Our target is a winged helix-turn-helix transcriptional regulator from Micrococcales. The site we care about is largely helical and hydrophobic, formed by stretches near both ends of the chain and bordered by an N-terminal loop.

Here is the target: MTAETSRATAPDADLDTAVDVLRLLADRTRLAILGLLHDGELSVGAIAEHLARPVPAVSQHLAKLRGGRLVTTRRDGATVYYRMANEHIDALVLNVLHQAEHLRYDRPPHHH

And here is our starting minibinder, 72 residues long: SIKNLTEEELEEYAVALLEIVLSGEPEAFTEEVVEELKELVKQADEMGNAIIYGAAATALQVGEKEVARKNQ

The binder's first helix lies against target residues including L15, A18, V19 and L22, while its third runs along the target's L92, N95 and Q99. Every structure and outcome we discuss is a computer prediction, not a measurement. Replacements are always made in the binder, on the current lead, meaning the best design so far.

## Trial 1

We begin with E19L and E36R, which together score below the start. Binder E19 touches the target's D14, L15 and A18, whereas E36 has no steady partner. The variant cannot be placed reliably, so the contacts don't tell us which replacement hurts.

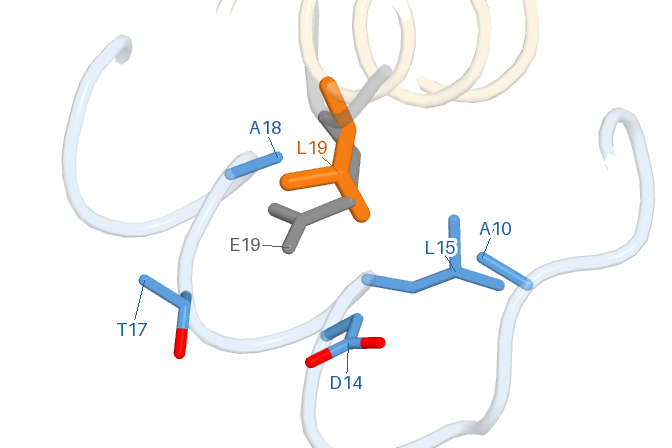
E19L near target D14, L15 and A18, with the old side chain gray, the new one orange and target residues blue. The close-ups each come from a single predicted structure, whose polar contacts are dashed; the discussion ignores those that don't recur across predictions.

## Trial 2

Y53I, on its own, comes out far behind in the prediction. The tyrosine rests against target Q99, and with isoleucine no convincing complex forms. A shorter, beta-branched side chain probably cannot stand in for the flat ring.

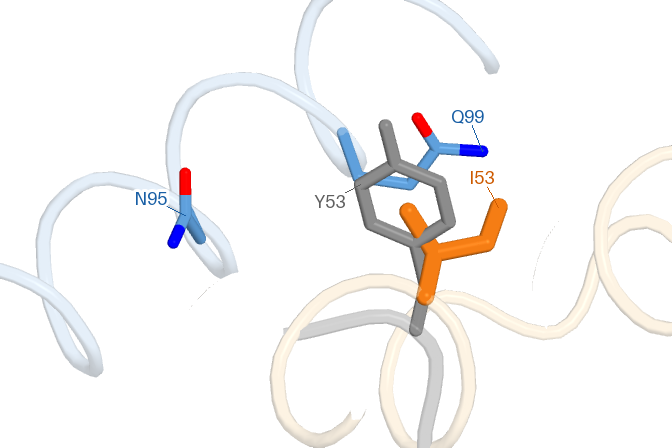
Y53I laid onto the earlier design's pose, with target N95 and Q99.

## Trial 3

Pairing V15L with Y53V scores far below the start. This alters the binder's contacts with target V19 and Q99, and its position becomes uncertain. Losing the tyrosine may be explanation enough.

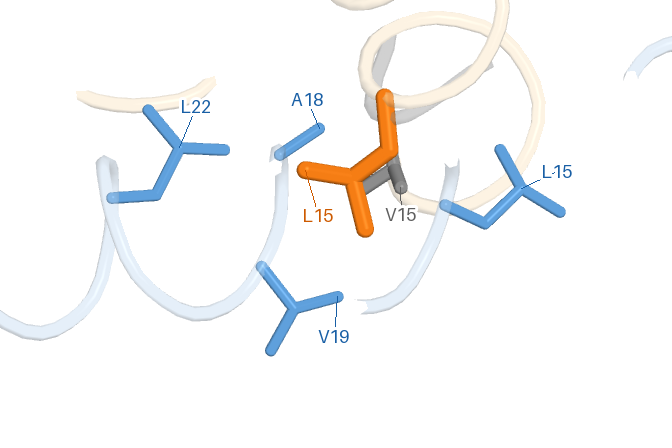
V15L among target L15, A18, V19 and L22.

## Trial 4

With A57T, the design falls far behind. The alanine sits against target N95, but the variant has no dependable fit. Threonine branches right beside the backbone, which may crowd this spot or strain the third helix.

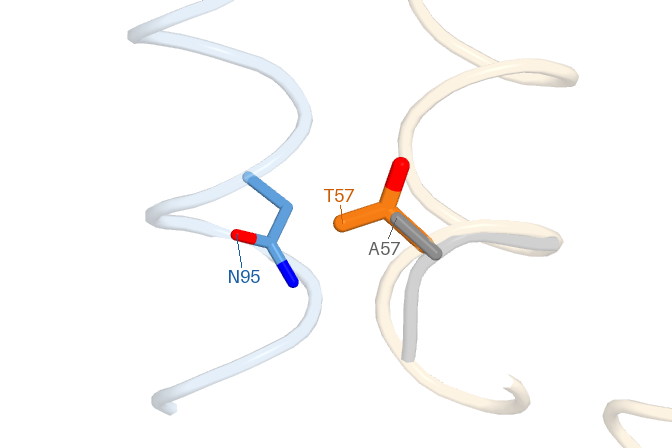
A57T beside target N95.

## Trial 5

Next come I2V, V15Y and T58N, scoring far below the start. Binder I2 has no regular contact, V15 meets target V19, and T58 touches target L92 while hydrogen bonding to N95. Asparagine lacks threonine's methyl group, a possible cost, but without a trustworthy pose we cannot separate the causes.

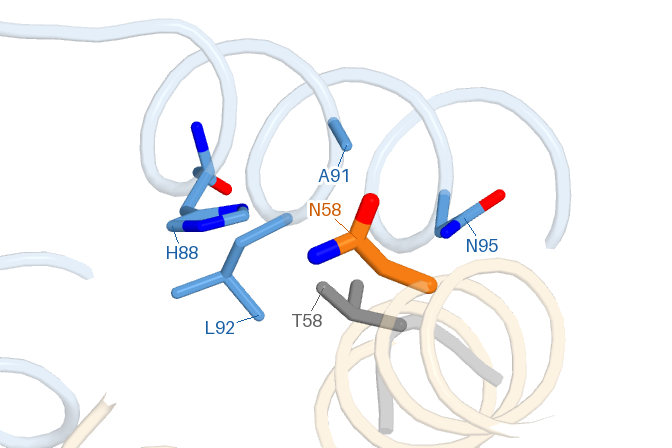
T58N laid onto the earlier design's pose, with target L92 and N95.

## Trial 6

E19A comes out far ahead in the prediction and becomes the current lead. Glutamate hydrogen bonds to the backbone of target A18, but also puts negative charge beside target D14. Alanine gives up that bond and still touches D14 and L15. Relief of repulsion is the likely gain. Since leucine, alongside E36R, brings no benefit, small size may matter too.

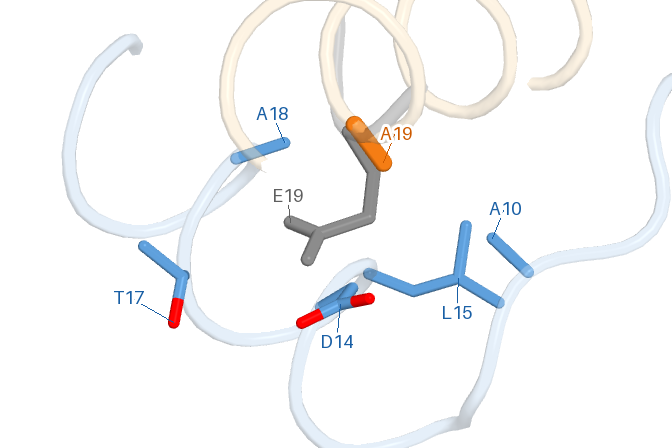
E19A near target D14, L15 and A18.

## Trial 7

Adding A57T and Q61L puts us far below the current lead, with no reliable placement. Both original residues contact target N95, and leucine cannot supply glutamine's hydrogen bond. But A57T is damaging even alone, so the cost of Q61L stays unknown.

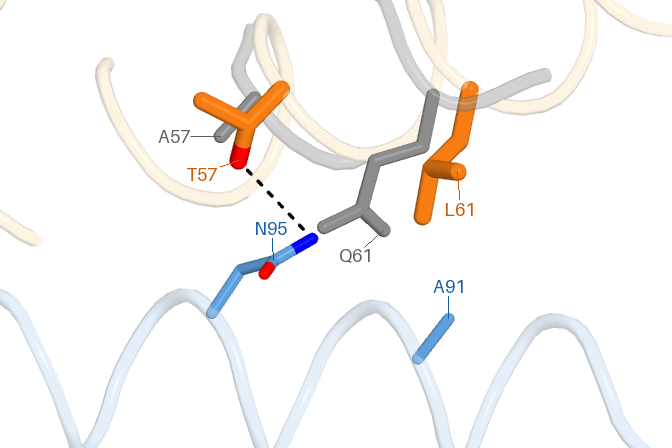
A57T and Q61L with target A91 and N95.

## Trial 8

E25R, V33M and A57M together score above the current lead, and we carry all three forward. Positions 25 and 33 gain steady partners: R25 forms a salt bridge with target D14, and M33 reaches target A8. M57 keeps the contact with target N95, suggesting that threonine's trouble there is shape more than size. Meanwhile, binder L22 takes over target A18 from L18, which also leaves target L92. No single replacement can claim the gain.

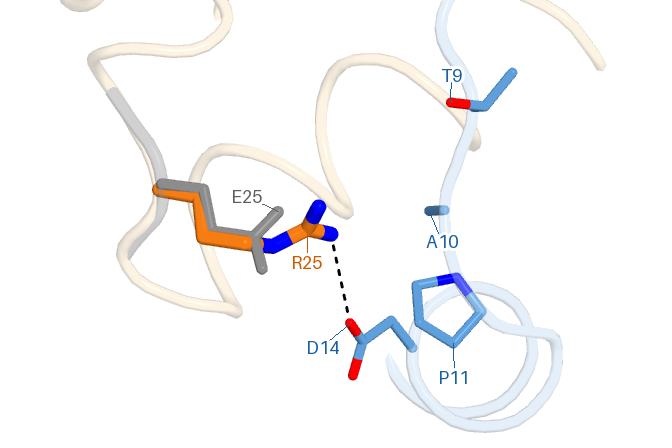
E25R with target T9, A10, P11 and D14.

## Trial 9

I20W with V21T lands far behind. The bulky tryptophan trades target A8 for T9 and A10, while threonine only grazes target H88, where valine sits snugly. Binder L22 also loses target A18 and V21. Compact hydrophobic residues seem to suit this stretch better.

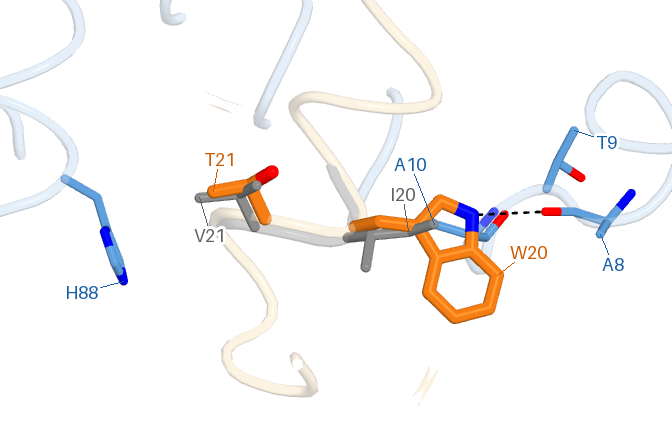
I20W and V21T with target A8, T9, A10 and H88.

## Trial 10

Now take V21Q and M57T, which score far below the current lead. Polar groups replace the hydrophobic ones facing target H88 and N95, and no clear binding mode emerges. Threonine at 57 is again a suspect.

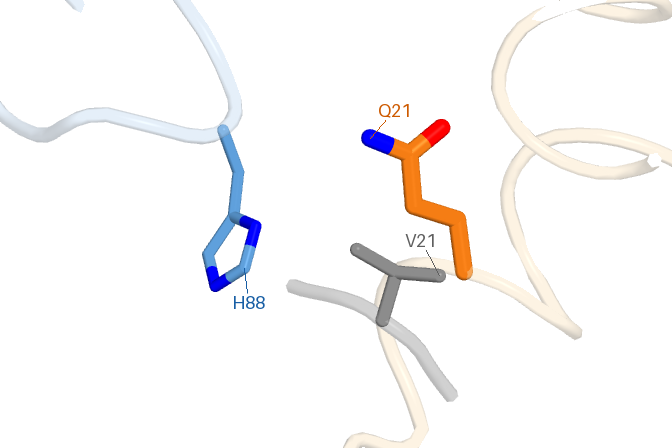
V21Q beside target H88.

## Trial 11

L17E and V62I come out about level with the current lead and are not kept. Position 17 exchanges contact with target A8 for a salt bridge to R7, and I62 settles more fully against target H88. Binder I20 loses target A8, so gains and losses may cancel.

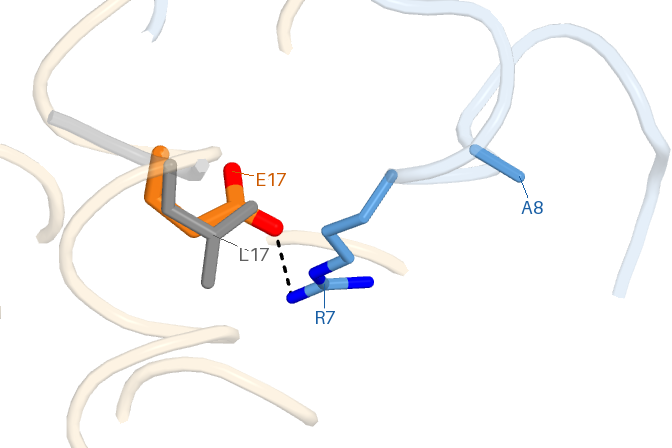
L17E with target R7 and A8.

## Trial 12

V15I plus P26E leaves the prediction essentially unchanged, so the current lead stands. Isoleucine covers target V19 as valine does, and E26 adds a hydrogen bond to target H88. Notice that an extra contact need not improve a design.

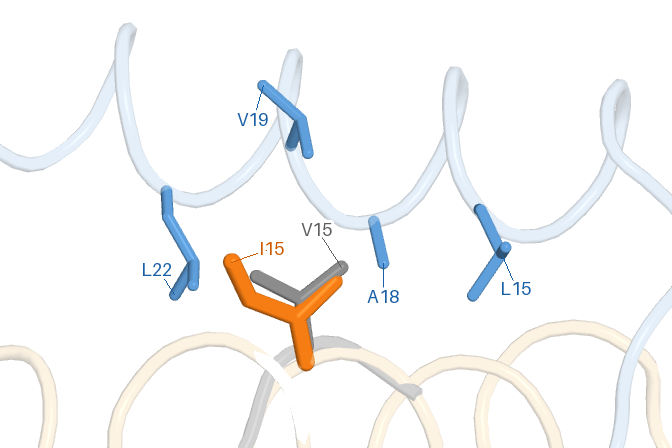
V15I among target L15, A18, V19 and L22.

## Trial 13

The combination of E36S, G48M and Y53T scores far below the current lead. The original residues meet target S6, brush L103 and lean on Q99, respectively, while the variant finds no credible pose. Once more, a beta-branched residue at 53 is a plausible culprit.

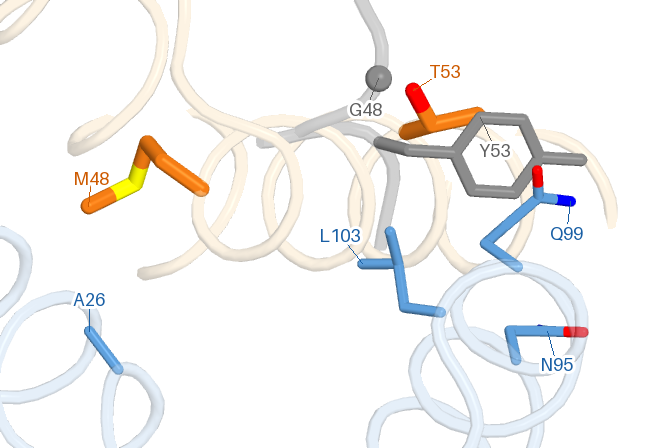
Y53T and G48M with target A26, N95, Q99 and L103.

## Trial 14

E32K roughly ties with the current lead, and we leave it aside. Glutamate only skims target S6, and lysine finds no lasting partner. Binder Y13 and I20 slip away from target R7 and A8, apparently at little cost.

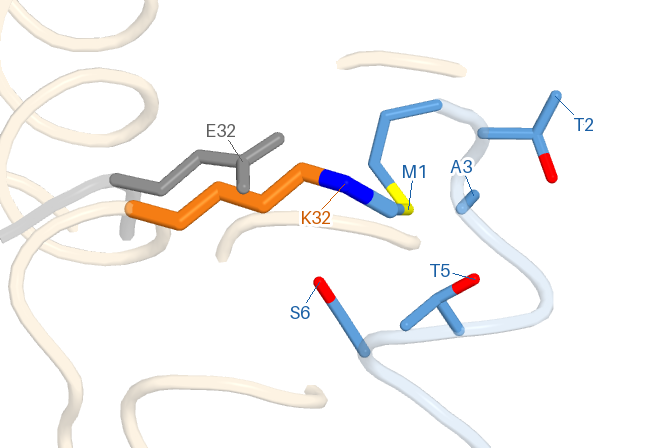
E32K near target A3, T5 and S6.

## Trial 15

T30F and T58N come out far behind, leaving the binder's placement unresolved. T30 has no consistent contact, whereas T58 offers both packing for target L92 and a hydrogen bond for N95. Suspicion returns to T58N, though we have not seen it alone.

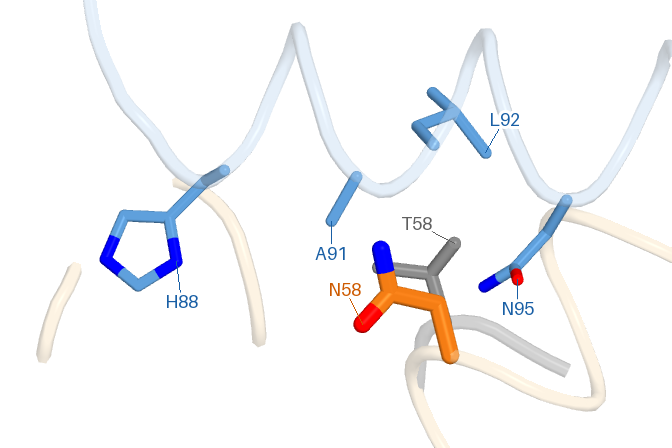
T58N with target H88, A91, L92 and N95.

## Trial 16

With I20L, G48L and Y53R, the design scores far below the current lead. Neither leucine holds its predecessor's contact, with target A8 or, faintly, L103. Arginine touches and hydrogen bonds to target Q99, but binder D45 loses its own bond there, and V15 loses target V19. Simply reaching Q99 seems insufficient.

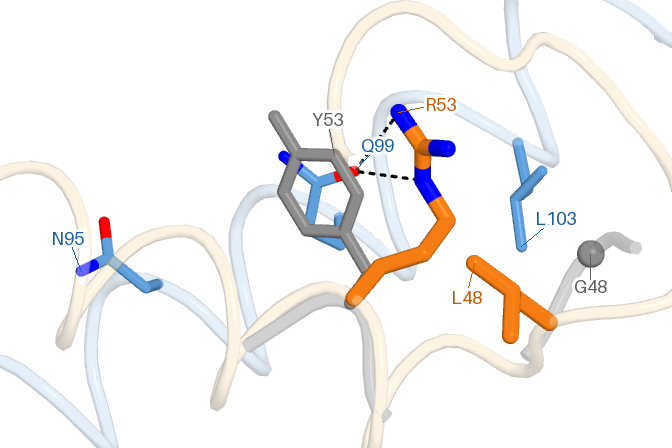
Y53R and G48L with target N95, Q99 and L103.

## Trial 17

L17Y and A28E come out ahead in the prediction, and both join the current lead. Tyrosine keeps leucine's contact with target A8, and E28 newly brushes target T9. Binder V15, A16 and L18 pick up target L15, A8 and A18, respectively. The first helix may be better seated, through either replacement or both.

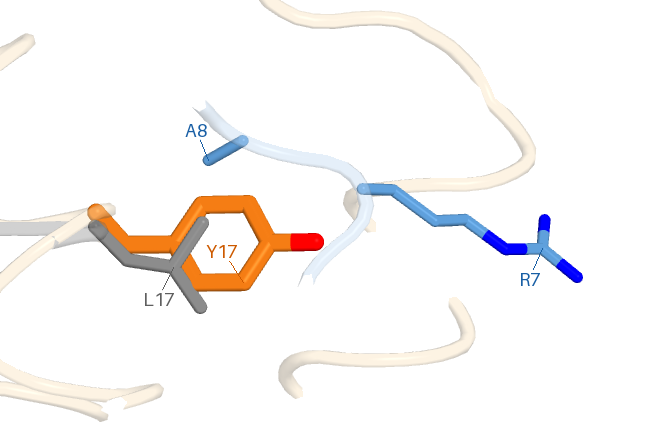
L17Y with target R7 and A8.

## Trial 18

L22M with R25G scores below the current lead. Methionine retains target V21 but loses A18, glycine removes the salt bridge to target D14, and binder M33 leaves target A8. Any of these losses could contribute.

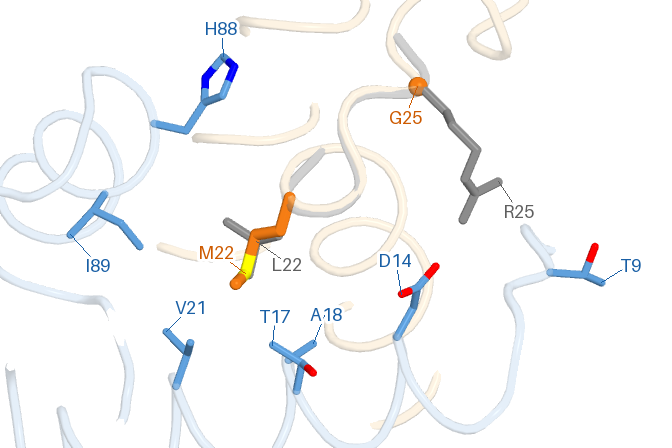
L22M and R25G with target D14, A18 and V21.

## Trial 19

E9P and Y53L fall behind the current lead. Position 9 stays off the interface, though proline may disturb the first helix. Leucine still meets target Q99, but binder D45 loses its hydrogen bond there, and M57 shifts from target N95 to Q99. Perhaps tyrosine helps organize these neighbors.

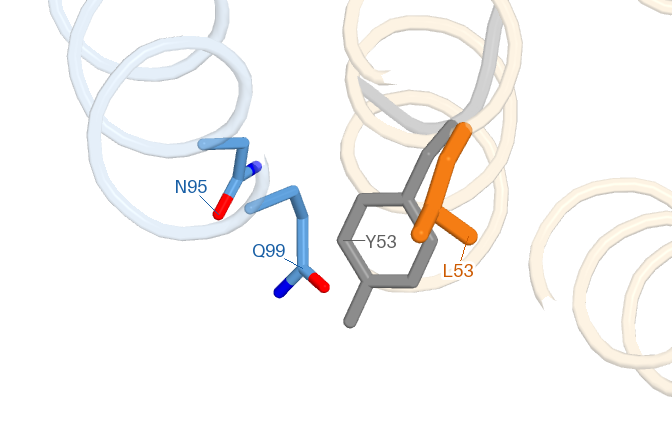
Y53L with target N95 and Q99.

## What this target wants

The overall best is the design from trial 17, which scores far above the start and carries L17Y, E19A, E25R, A28E, V33M and A57M.

Here is its sequence: SIKNLTEEELEEYAVAYLAIVLSGRPEEFTEEMVEELKELVKQADEMGNAIIYGAAMTALQVGEKEVARKNQ

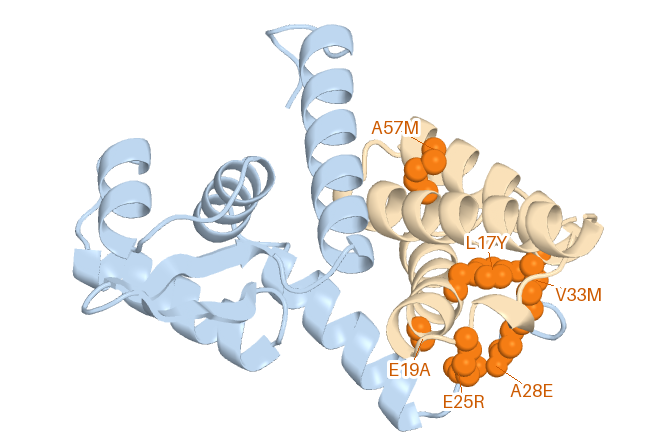
The whole final complex, with the target pale blue, the binder pale orange and side chains that differ from the start as orange spheres.

Along the binder's first helix, the predictions favor hydrophobic side chains at 15, 18, 21 and 22, covering the target's L15, A18, V19, V21, L22, H88 and L92. Near target D14, they favor a small, neutral residue at 19, our clearest single gain. Arginine at 25 pairs with that aspartate, while Y17, I20 and M33 gather around target A8, though the evidence for these comes from combined replacements.

On the third helix, the predictions favor tyrosine at 53 against target Q99, and alanine or methionine at 57 against N95. Binder A50 and I51 add hydrophobic packing, while T58 and Q61 hydrogen bond to target N95, and D45, from the second helix, to Q99. They argue against negative charge at 19, threonine at 57 and giving up the tyrosine at 53, especially for a beta-branched residue. With less certainty, they also disfavor polar residues at 21 and asparagine at 58.